User: The target is a YfaZ family protein from Oleiphilus messinensis.

Target sequence: MLLIFTTASTTSIASDLTVTLSNKSAGIDITPLPPSSQIHTEIGYLRHENSRHLYHADLHAQGQTVIANLPATTGLGFRTMVFDEKNVDGISAGFGGFINLNIPEVPGLSVAGSLHIAPSILSFSDLSGYQWIDLKSRYRVIQNADLLVGYRYVHSGLEEMDNRTIESSFYVGLRYLF

Starting minibinder: MRLNEPRRRPRPPGEPPMDLVIVEELSPTWAAAELDGRPARVLFPDDRPGAPIFIQVDGETYLYDPDDDTLRLLPPA

In silico complex, binder last:
Amino acid sequence: MLLIFTTASTTSIASDLTVTLSNKSAGIDITPLPPSSQIHTEIGYLRHENSRHLYHADLHAQGQTVIANLPATTGLGFRTMVFDEKNVDGISAGFGGFINLNIPEVPGLSVAGSLHIAPSILSFSDLSGYQWIDLKSRYRVIQNADLLVGYRYVHSGLEEMDNRTIESSFYVGLRYLF
Amino acid sequence: MRLNEPRRRPRPPGEPPMDLVIVEELSPTWAAAELDGRPARVLFPDDRPGAPIFIQVDGETYLYDPDDDTLRLLPPA
Repeated sequence: MLLIFTTASTTSIASDLTVTLSNKSAGIDITPLPPSSQIHTEIGYLRHENSRHLYHADLHAQGQTVIANLPATTGLGFRTMVFDEKNVDGISAGFGGFINLNIPEVPGLSVAGSLHIAPSILSFSDLSGYQWIDLKSRYRVIQNADLLVGYRYVHSGLEEMDNRTIESSFYVGLRYLF
Repeated sequence: MRLNEPRRRPRPPGEPPMDLVIVEELSPTWAAAELDGRPARVLFPDDRPGAPIFIQVDGETYLYDPDDDTLRLLPPA
């Protein structure tokens, strides 16, 4: 299918866009800055069943290296999470990073992981911290698109309530590179 | 920030241009190549301008900058 709007929406707003789907949630992630930048940013939204909304905004310093003889991109920095569910809401800033490993033995394949942890001192309203883990594999199916599968885990403390696993699911998705 | 601080070295005066020849594209992101006659692999996980390009040759991995025609050994020192 020819996407007529792709030529009209030239490169001005994002370097890539990812959409994901799990059995109980759907997500969208945007990376605003170009791949040449030493700063990685990411803005995401995850809608879980029961009108649970999870937003994040990331700021990482990133660079290239080799890990276990695999070409890699790594980043370290911050993720701010905004949580909203009916009568419970909060905002929490955390620290962490990501690693993306390219697998030369299977051309087109990469594996990525991220981990962010937020302390209670940087958590506000109903939140008292979070742990956010994401693990995924990506495969470049055509020049500008990846097919991906992964697992995401988000656990949060709530001030007046039990600690809660906000998200724990396997997902599939697509990443488009502009 | 220091992660991507250039450890890039300017091409020494008198050094000939690198001879990188793509032998076979293996996927949208990998190619078999020769670097100055030596077997190499080129990874370009992203073909957009300025994206990182990796070259693996002789068991080492380099970051290649096509604008400056330079190699930087990875991991950074």

Model: All structures and binding effects here are model predictions, so experiments might show something different.

User: What does Leu43→Ala do to the binder?

Model: Leu43, on strand 4, rests against target Pro71 and Asn102. With alanine, predicted affinity is much lower than for the starting design. The methyl group only grazes Pro71, probably leaving a gap that new salt bridges elsewhere cannot make up for.

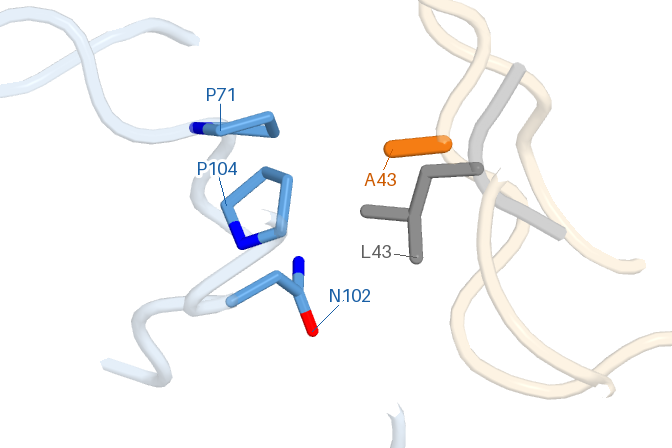
Leu43→Ala beside target Pro71, Asn102 and Pro104, with the old side chain gray, the new one orange and target residues blue. Each close-up shows one of several predicted models, with close polar atoms joined by dashes; only those that persist from model to model count as bonds in the text.

User: What about Thr29→Pro, Arg48→Lys and Pro75→Val together?

Model: All are in binder loops. Thr29 hydrogen-bonds to the target's Gly108 backbone and touches its Arg140. Arg48 bonds to the target's Ser15 backbone and lies against its Pro35, Leu177 and Phe178, while Pro75 brushes target Thr65 and Val66. Predicted affinity is far lower, and no reliable binding arrangement emerges. Proline lacks threonine's hydrogen-bond donors, which may matter, but no single substitution can be blamed.

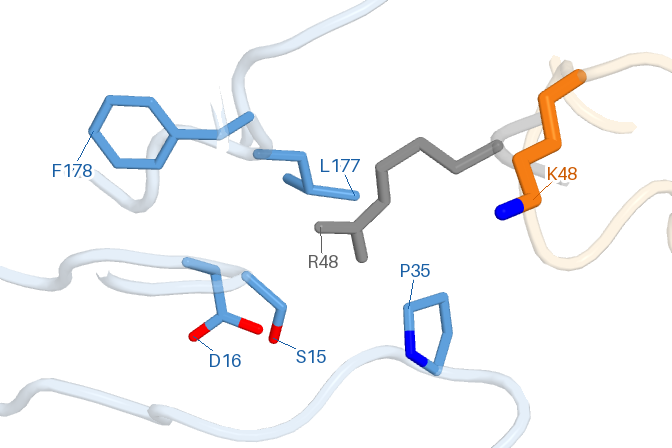
Arg48→Lys with target Ser15, Asp16, Pro35, Leu177 and Phe178.

User: And Asn4→Pro, Arg48→Gly and Thr70→Arg?

Model: Binder Asn4, in a loop, and Thr70, on strand 7, have no lasting target contacts, whereas Arg48 reaches the patch around target Ser15. Predicted affinity is about the same, so the starting design remains the incumbent. Glycine gives up that patch, while binder Asp46 gains a salt bridge to target Arg175. Removing Arg48's positive charge from beside Arg175 may offset the lost contacts.

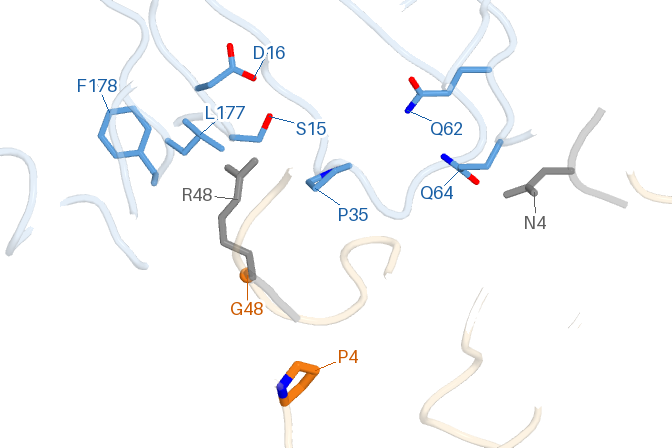
Arg48→Gly and Asn4→Pro with target residues including Ser15, Pro35, Gln64 and Leu177.

User: How does Arg41→Leu fare?

Model: Arg41, on strand 4, only skims target Pro104 and Glu105. The substitution gives much lower predicted affinity, and the binder cannot be placed with confidence. Such light contact hardly explains the loss, though the positive charge may be useful near the acidic Glu105.

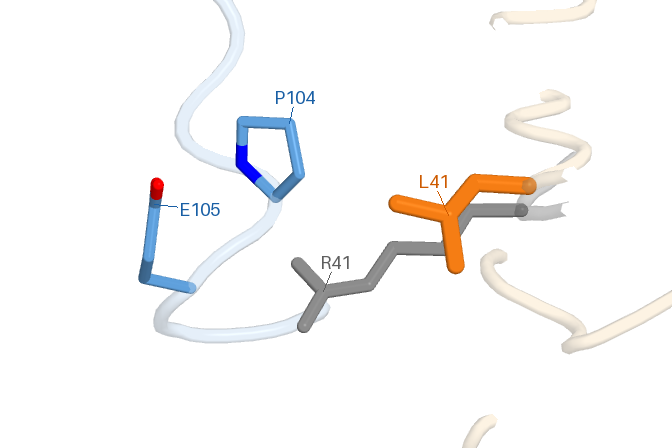
Arg41→Leu beside target Pro104 and Glu105.

User: What happens with Leu43→Glu?

Model: This replaces the leucine lying against target Pro71 and Asn102. Predicted affinity comes out far lower. There is no dependable structure to inspect, but burying a charged carboxylate against a nonpolar proline ring is likely to be costly.

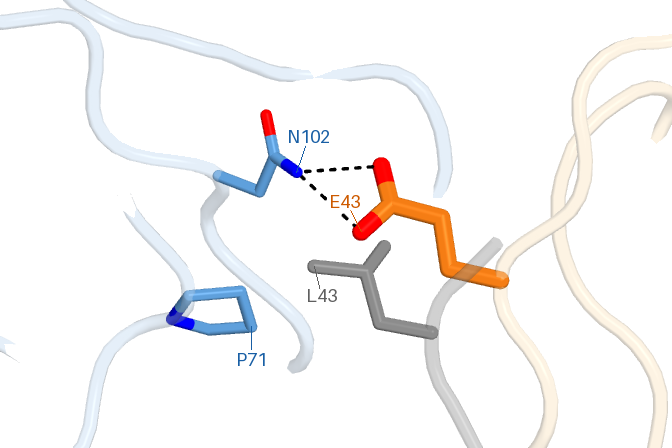
Leu43→Glu beside target Pro71 and Asn102.

User: And Leu74→Pro?

Model: From a loop near the binder's C-terminus, Leu74 covers target strand residues Gln64, Thr65 and Val66. This design has much lower predicted affinity. Proline reaches only Val66, and binder Gln56 loses its hydrogen bond to the target's Asn69 backbone, although other bonds form. The short, rigid ring probably covers less of the strand and shifts the surrounding fit.

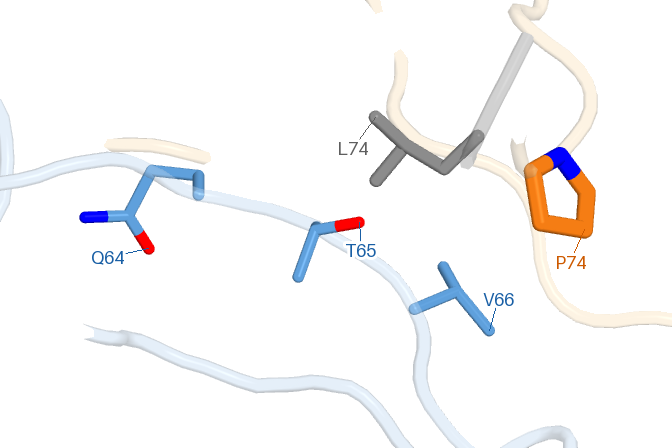
Leu74→Pro with target Gln64, Thr65 and Val66.

User: What does Leu43→Phe do?

Model: The incumbent's leucine contacts target Pro71 and Asn102. With phenylalanine, predicted affinity is far lower. The ring meets target Pro71 and Pro104, but binder Gln56 and Trp30 lose their respective contacts with those prolines, suggesting crowding. Taken with alanine and glutamate, this points to a nonpolar site suited to leucine's size and shape.

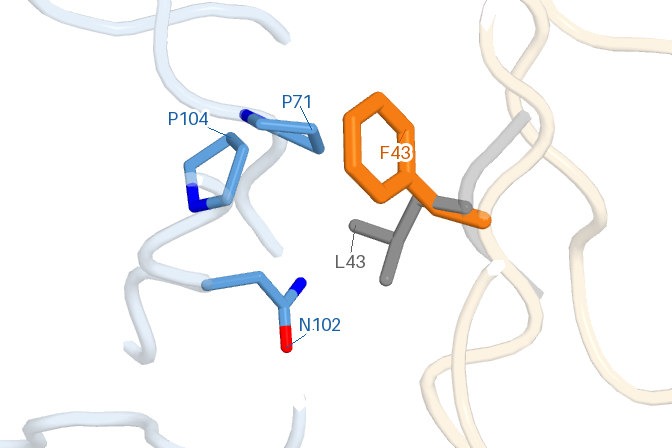
Leu43→Phe beside target Pro71, Asn102 and Pro104.

User: How about Pro12→Ile?

Model: Pro12 lies in a binder loop with no persistent target contact. Predicted affinity is higher, and this design becomes the incumbent. Isoleucine also stays off the target, but binder Arg41 gains a salt bridge to target Glu105, while binder Ser27 and Pro28 lose some packing. Any benefit seems indirect, since contacts at the substituted position do not explain it.

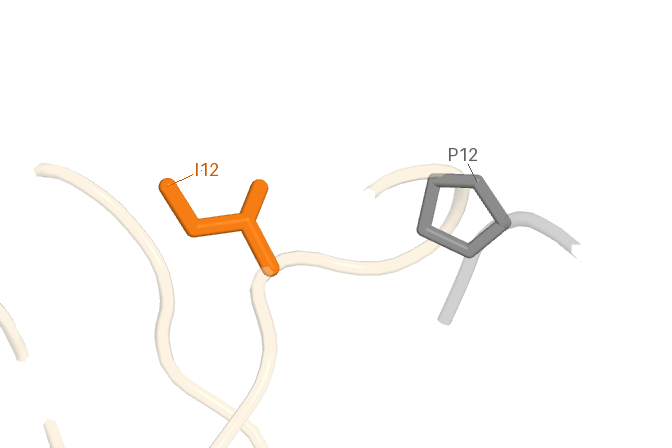
Pro12→Ile, with no target residue close enough to draw.

User: What about Arg48→Phe, Phe54→Tyr and Leu63→Met?

Model: Binder Arg48 occupies the patch around target Ser15 and Pro35. Phe54, on strand 5, and Leu63, on strand 6, both touch target Gln64, and Phe54 also meets target Pro71. The combination leaves predicted affinity much lower than the incumbent's. No trustworthy complex is modelled, and the effects of these interface substitutions cannot be separated.

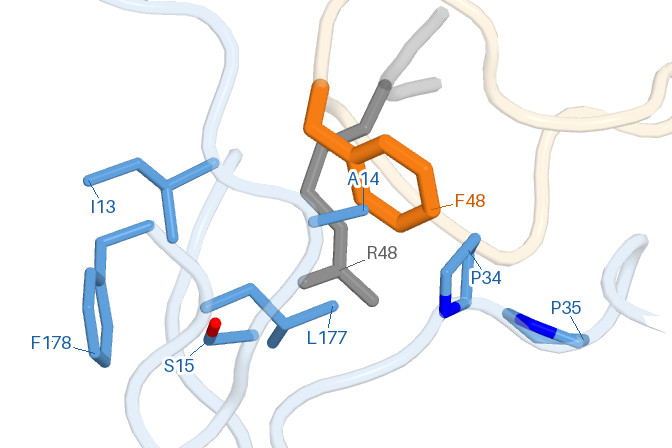
Arg48→Phe with target residues including Ser15, Pro35, Leu177 and Phe178.

User: And Pro45→His?

Model: Loop residue Pro45 sits against target Asn102, and its backbone hydrogen-bonds to target Arg140. Predicted affinity is far lower with histidine. It keeps both contacts and even adds a hydrogen bond to Asn102, so local contacts do not account for the result. Contacts shift at binder residues 50 to 52, suggesting that proline's rigidity helps shape this loop.

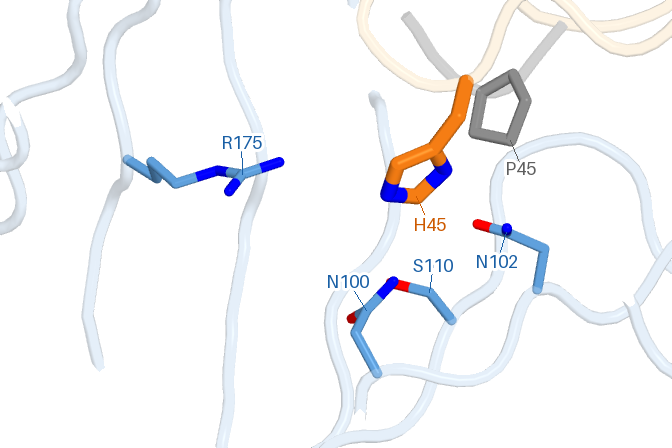
Pro45→His with target Asn100, Asn102, Ser110 and Arg175.

User: What comes of Gln56→Met?

Model: Gln56, on strand 5, hydrogen-bonds to the target's Asn69 backbone and leans on its Pro71. The result is much lower predicted affinity. Methionine touches target Pro71 and Pro104 but cannot donate that hydrogen bond, and binder Arg41 loses its salt bridge to target Glu105. Extra nonpolar contact is apparently a poor trade for these polar interactions.

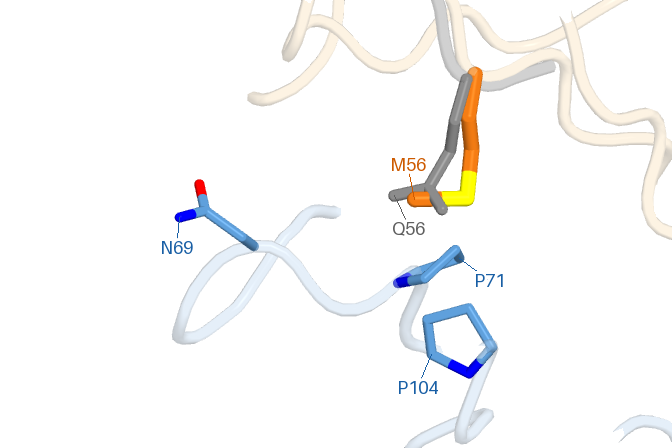
Gln56→Met beside target Asn69, Pro71 and Pro104.

User: How do Leu43→Gly, Asp46→Ala and Phe54→Leu do together?

Model: In the incumbent, Leu43 and Phe54 share target Pro71, Phe54 also meets target Gln64, and loop residue Asp46 touches target Pro35. Predicted affinity ends up far lower, with the binder's placement uncertain. Losing the Leu43 side chain is a plausible cause, given the alanine result, but the other substitutions may contribute.

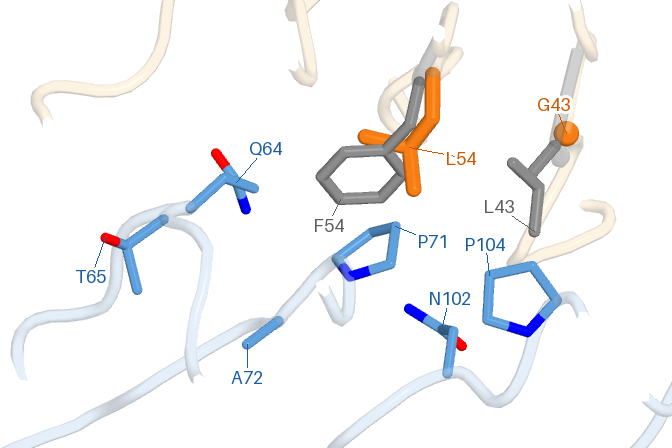
Phe54→Leu and Leu43→Gly with target residues including Gln64, Pro71, Asn102 and Pro104.

User: And Phe54→Tyr alone?

Model: The phenylalanine ring lies against target Gln64 and Pro71. Tyrosine gives lower predicted affinity. It keeps the Pro71 contact and exchanges packing against Gln64 for a hydrogen bond, while binder Thr29, Arg41 and Asp46 lose packing elsewhere. The new bond may not repay the cost of taking the hydroxyl out of water and adjusting the fit.

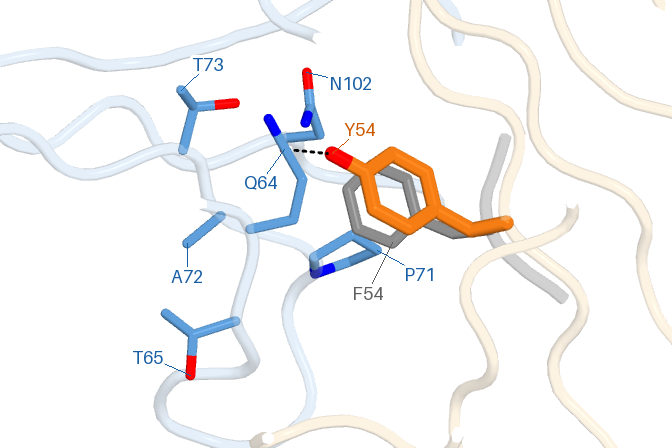
Phe54→Tyr with target residues including Gln64, Thr65, Pro71 and Ala72.

User: What about Glu25→Asp, Trp30→Gln and Asp68→Thr?

Model: Trp30, on strand 3, rests on target Pro107. Binder Glu25, on strand 2, and Asp68, in a loop, make no stable target contact. Predicted affinity is higher, so all three substitutions join Ile12 in the incumbent. Gln30 touches target Pro104 and Pro107 and hydrogen-bonds to the Pro104 backbone. Binder Leu26 and Ser27 settle against Pro107, and Ser27 replaces binder Thr29 in bonding to the target's Gly108 backbone. A slimmer, polar side chain may suit this proline-rich target loop, though glutamine's contribution is not isolated.

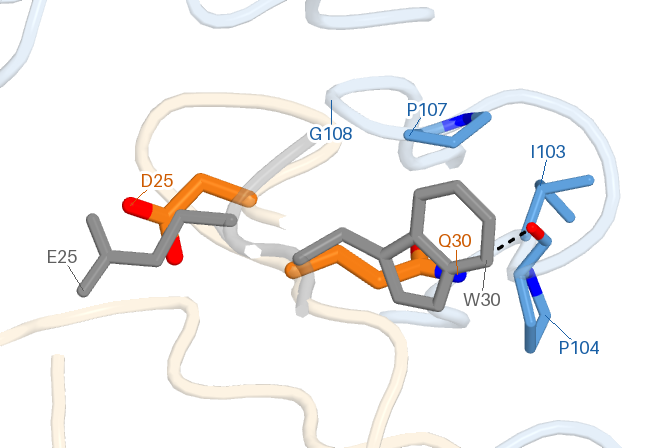
Trp30→Gln and Glu25→Asp with target Ile103, Pro104, Pro107 and Gly108.

User: What does Pro10→Val do?

Model: Pro10, on strand 1, has no sustained contact with the target. Valine brings higher predicted affinity and is carried into the incumbent. It makes no steady contact either, and binder Ser27 loses its bond to target Gly108, so the interface does not explain the gain. Valine generally suits strands better than proline and may support the binder's fold.

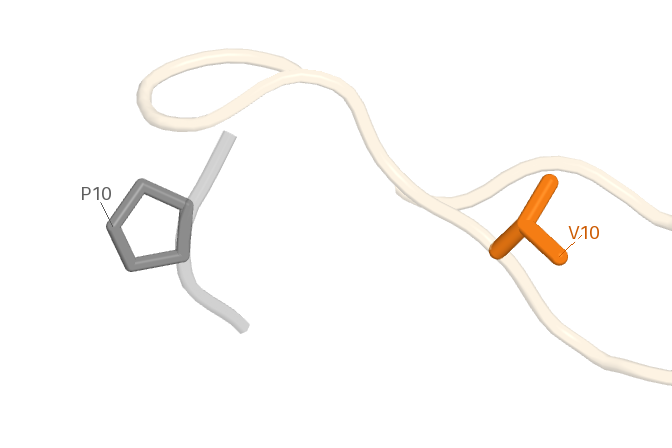
Pro10→Val, with no target residue near enough to show.

User: And Pro28→Ala, Arg48→Gly and Phe54→Trp?

Model: Loop residue Pro28 contacts target Arg140, Ile142 and Gln143. Arg48 covers the patch around target Ser15, now with a salt bridge to target Asp16, and Phe54 meets target Gln64 and Pro71. Predicted affinity is essentially unchanged, and the incumbent stays. Alanine touches only Gln143 and glycine leaves its patch, while tryptophan keeps phenylalanine's partners, adds target Ala72 and bonds to the target's Thr65 backbone. Binder Asp46 again pairs with target Arg175. Gains and losses may cancel.

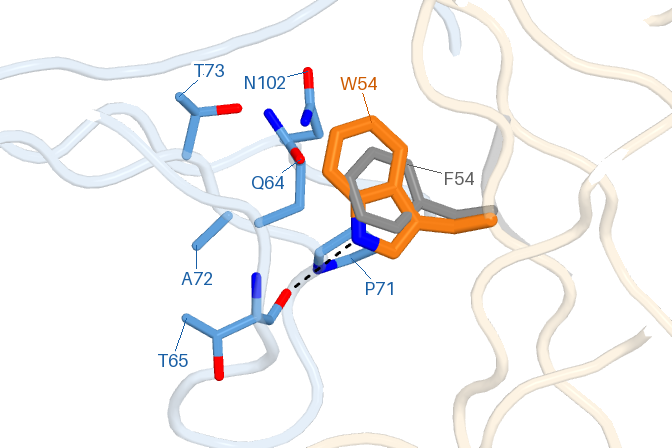
Phe54→Trp with target residues including Gln64, Thr65, Pro71 and Ala72.

User: Where does that leave the binder?

Model: The best design overall carries Pro10→Val, Pro12→Ile, Glu25→Asp, Trp30→Gln and Asp68→Thr. Its predicted affinity is much higher than the starting design's, and its interface is modelled with confidence.

Final sequence: MRLNEPRRRVRIPGEPPMDLVIVEDLSPTQAAAELDGRPARVLFPDDRPGAPIFIQVDGETYLYDPDTDTLRLLPPA

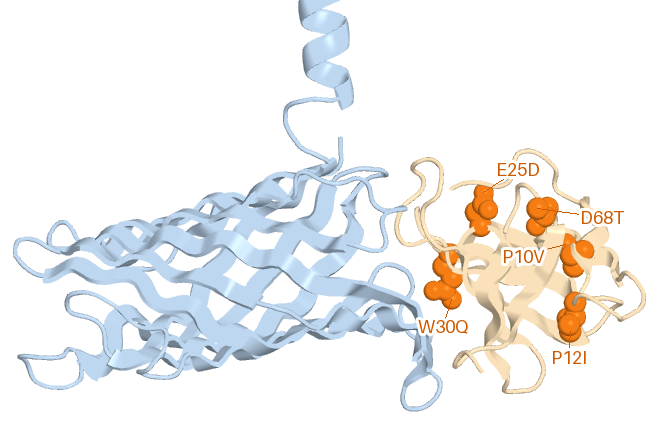
The whole final complex, with the target pale blue, the binder pale orange and side chains that differ from the start as orange spheres.

User: What does this target want from a binder?

Model: The predictions favor closely fitted nonpolar side chains over target Pro71 and the Gln64 to Val66 strand: leucine at binder positions 43 and 74, and phenylalanine at 54, where tryptophan is tolerated in one combination. Around these, they favor binder Gln56 bonding to the target's Asn69 backbone, a positive Arg41 near target Glu105, and a rigid Pro45 beside target Asn102 and Arg140.

Binder Gln30 appears to suit the target's Pro104 loop, although it arrives with other substitutions. Away from the interface, valine at 10 and isoleucine at 12 are preferred to proline. Binder Arg48 looks dispensable despite its many contacts, since both designs with glycine there hold their predicted affinity.

The predictions argue against shrinking, charging or enlarging binder Leu43, putting tyrosine at 54 or proline at 74, or trading Arg41 or Gln56 for a nonpolar side chain. They also disfavor histidine at 45, even though it adds a hydrogen bond.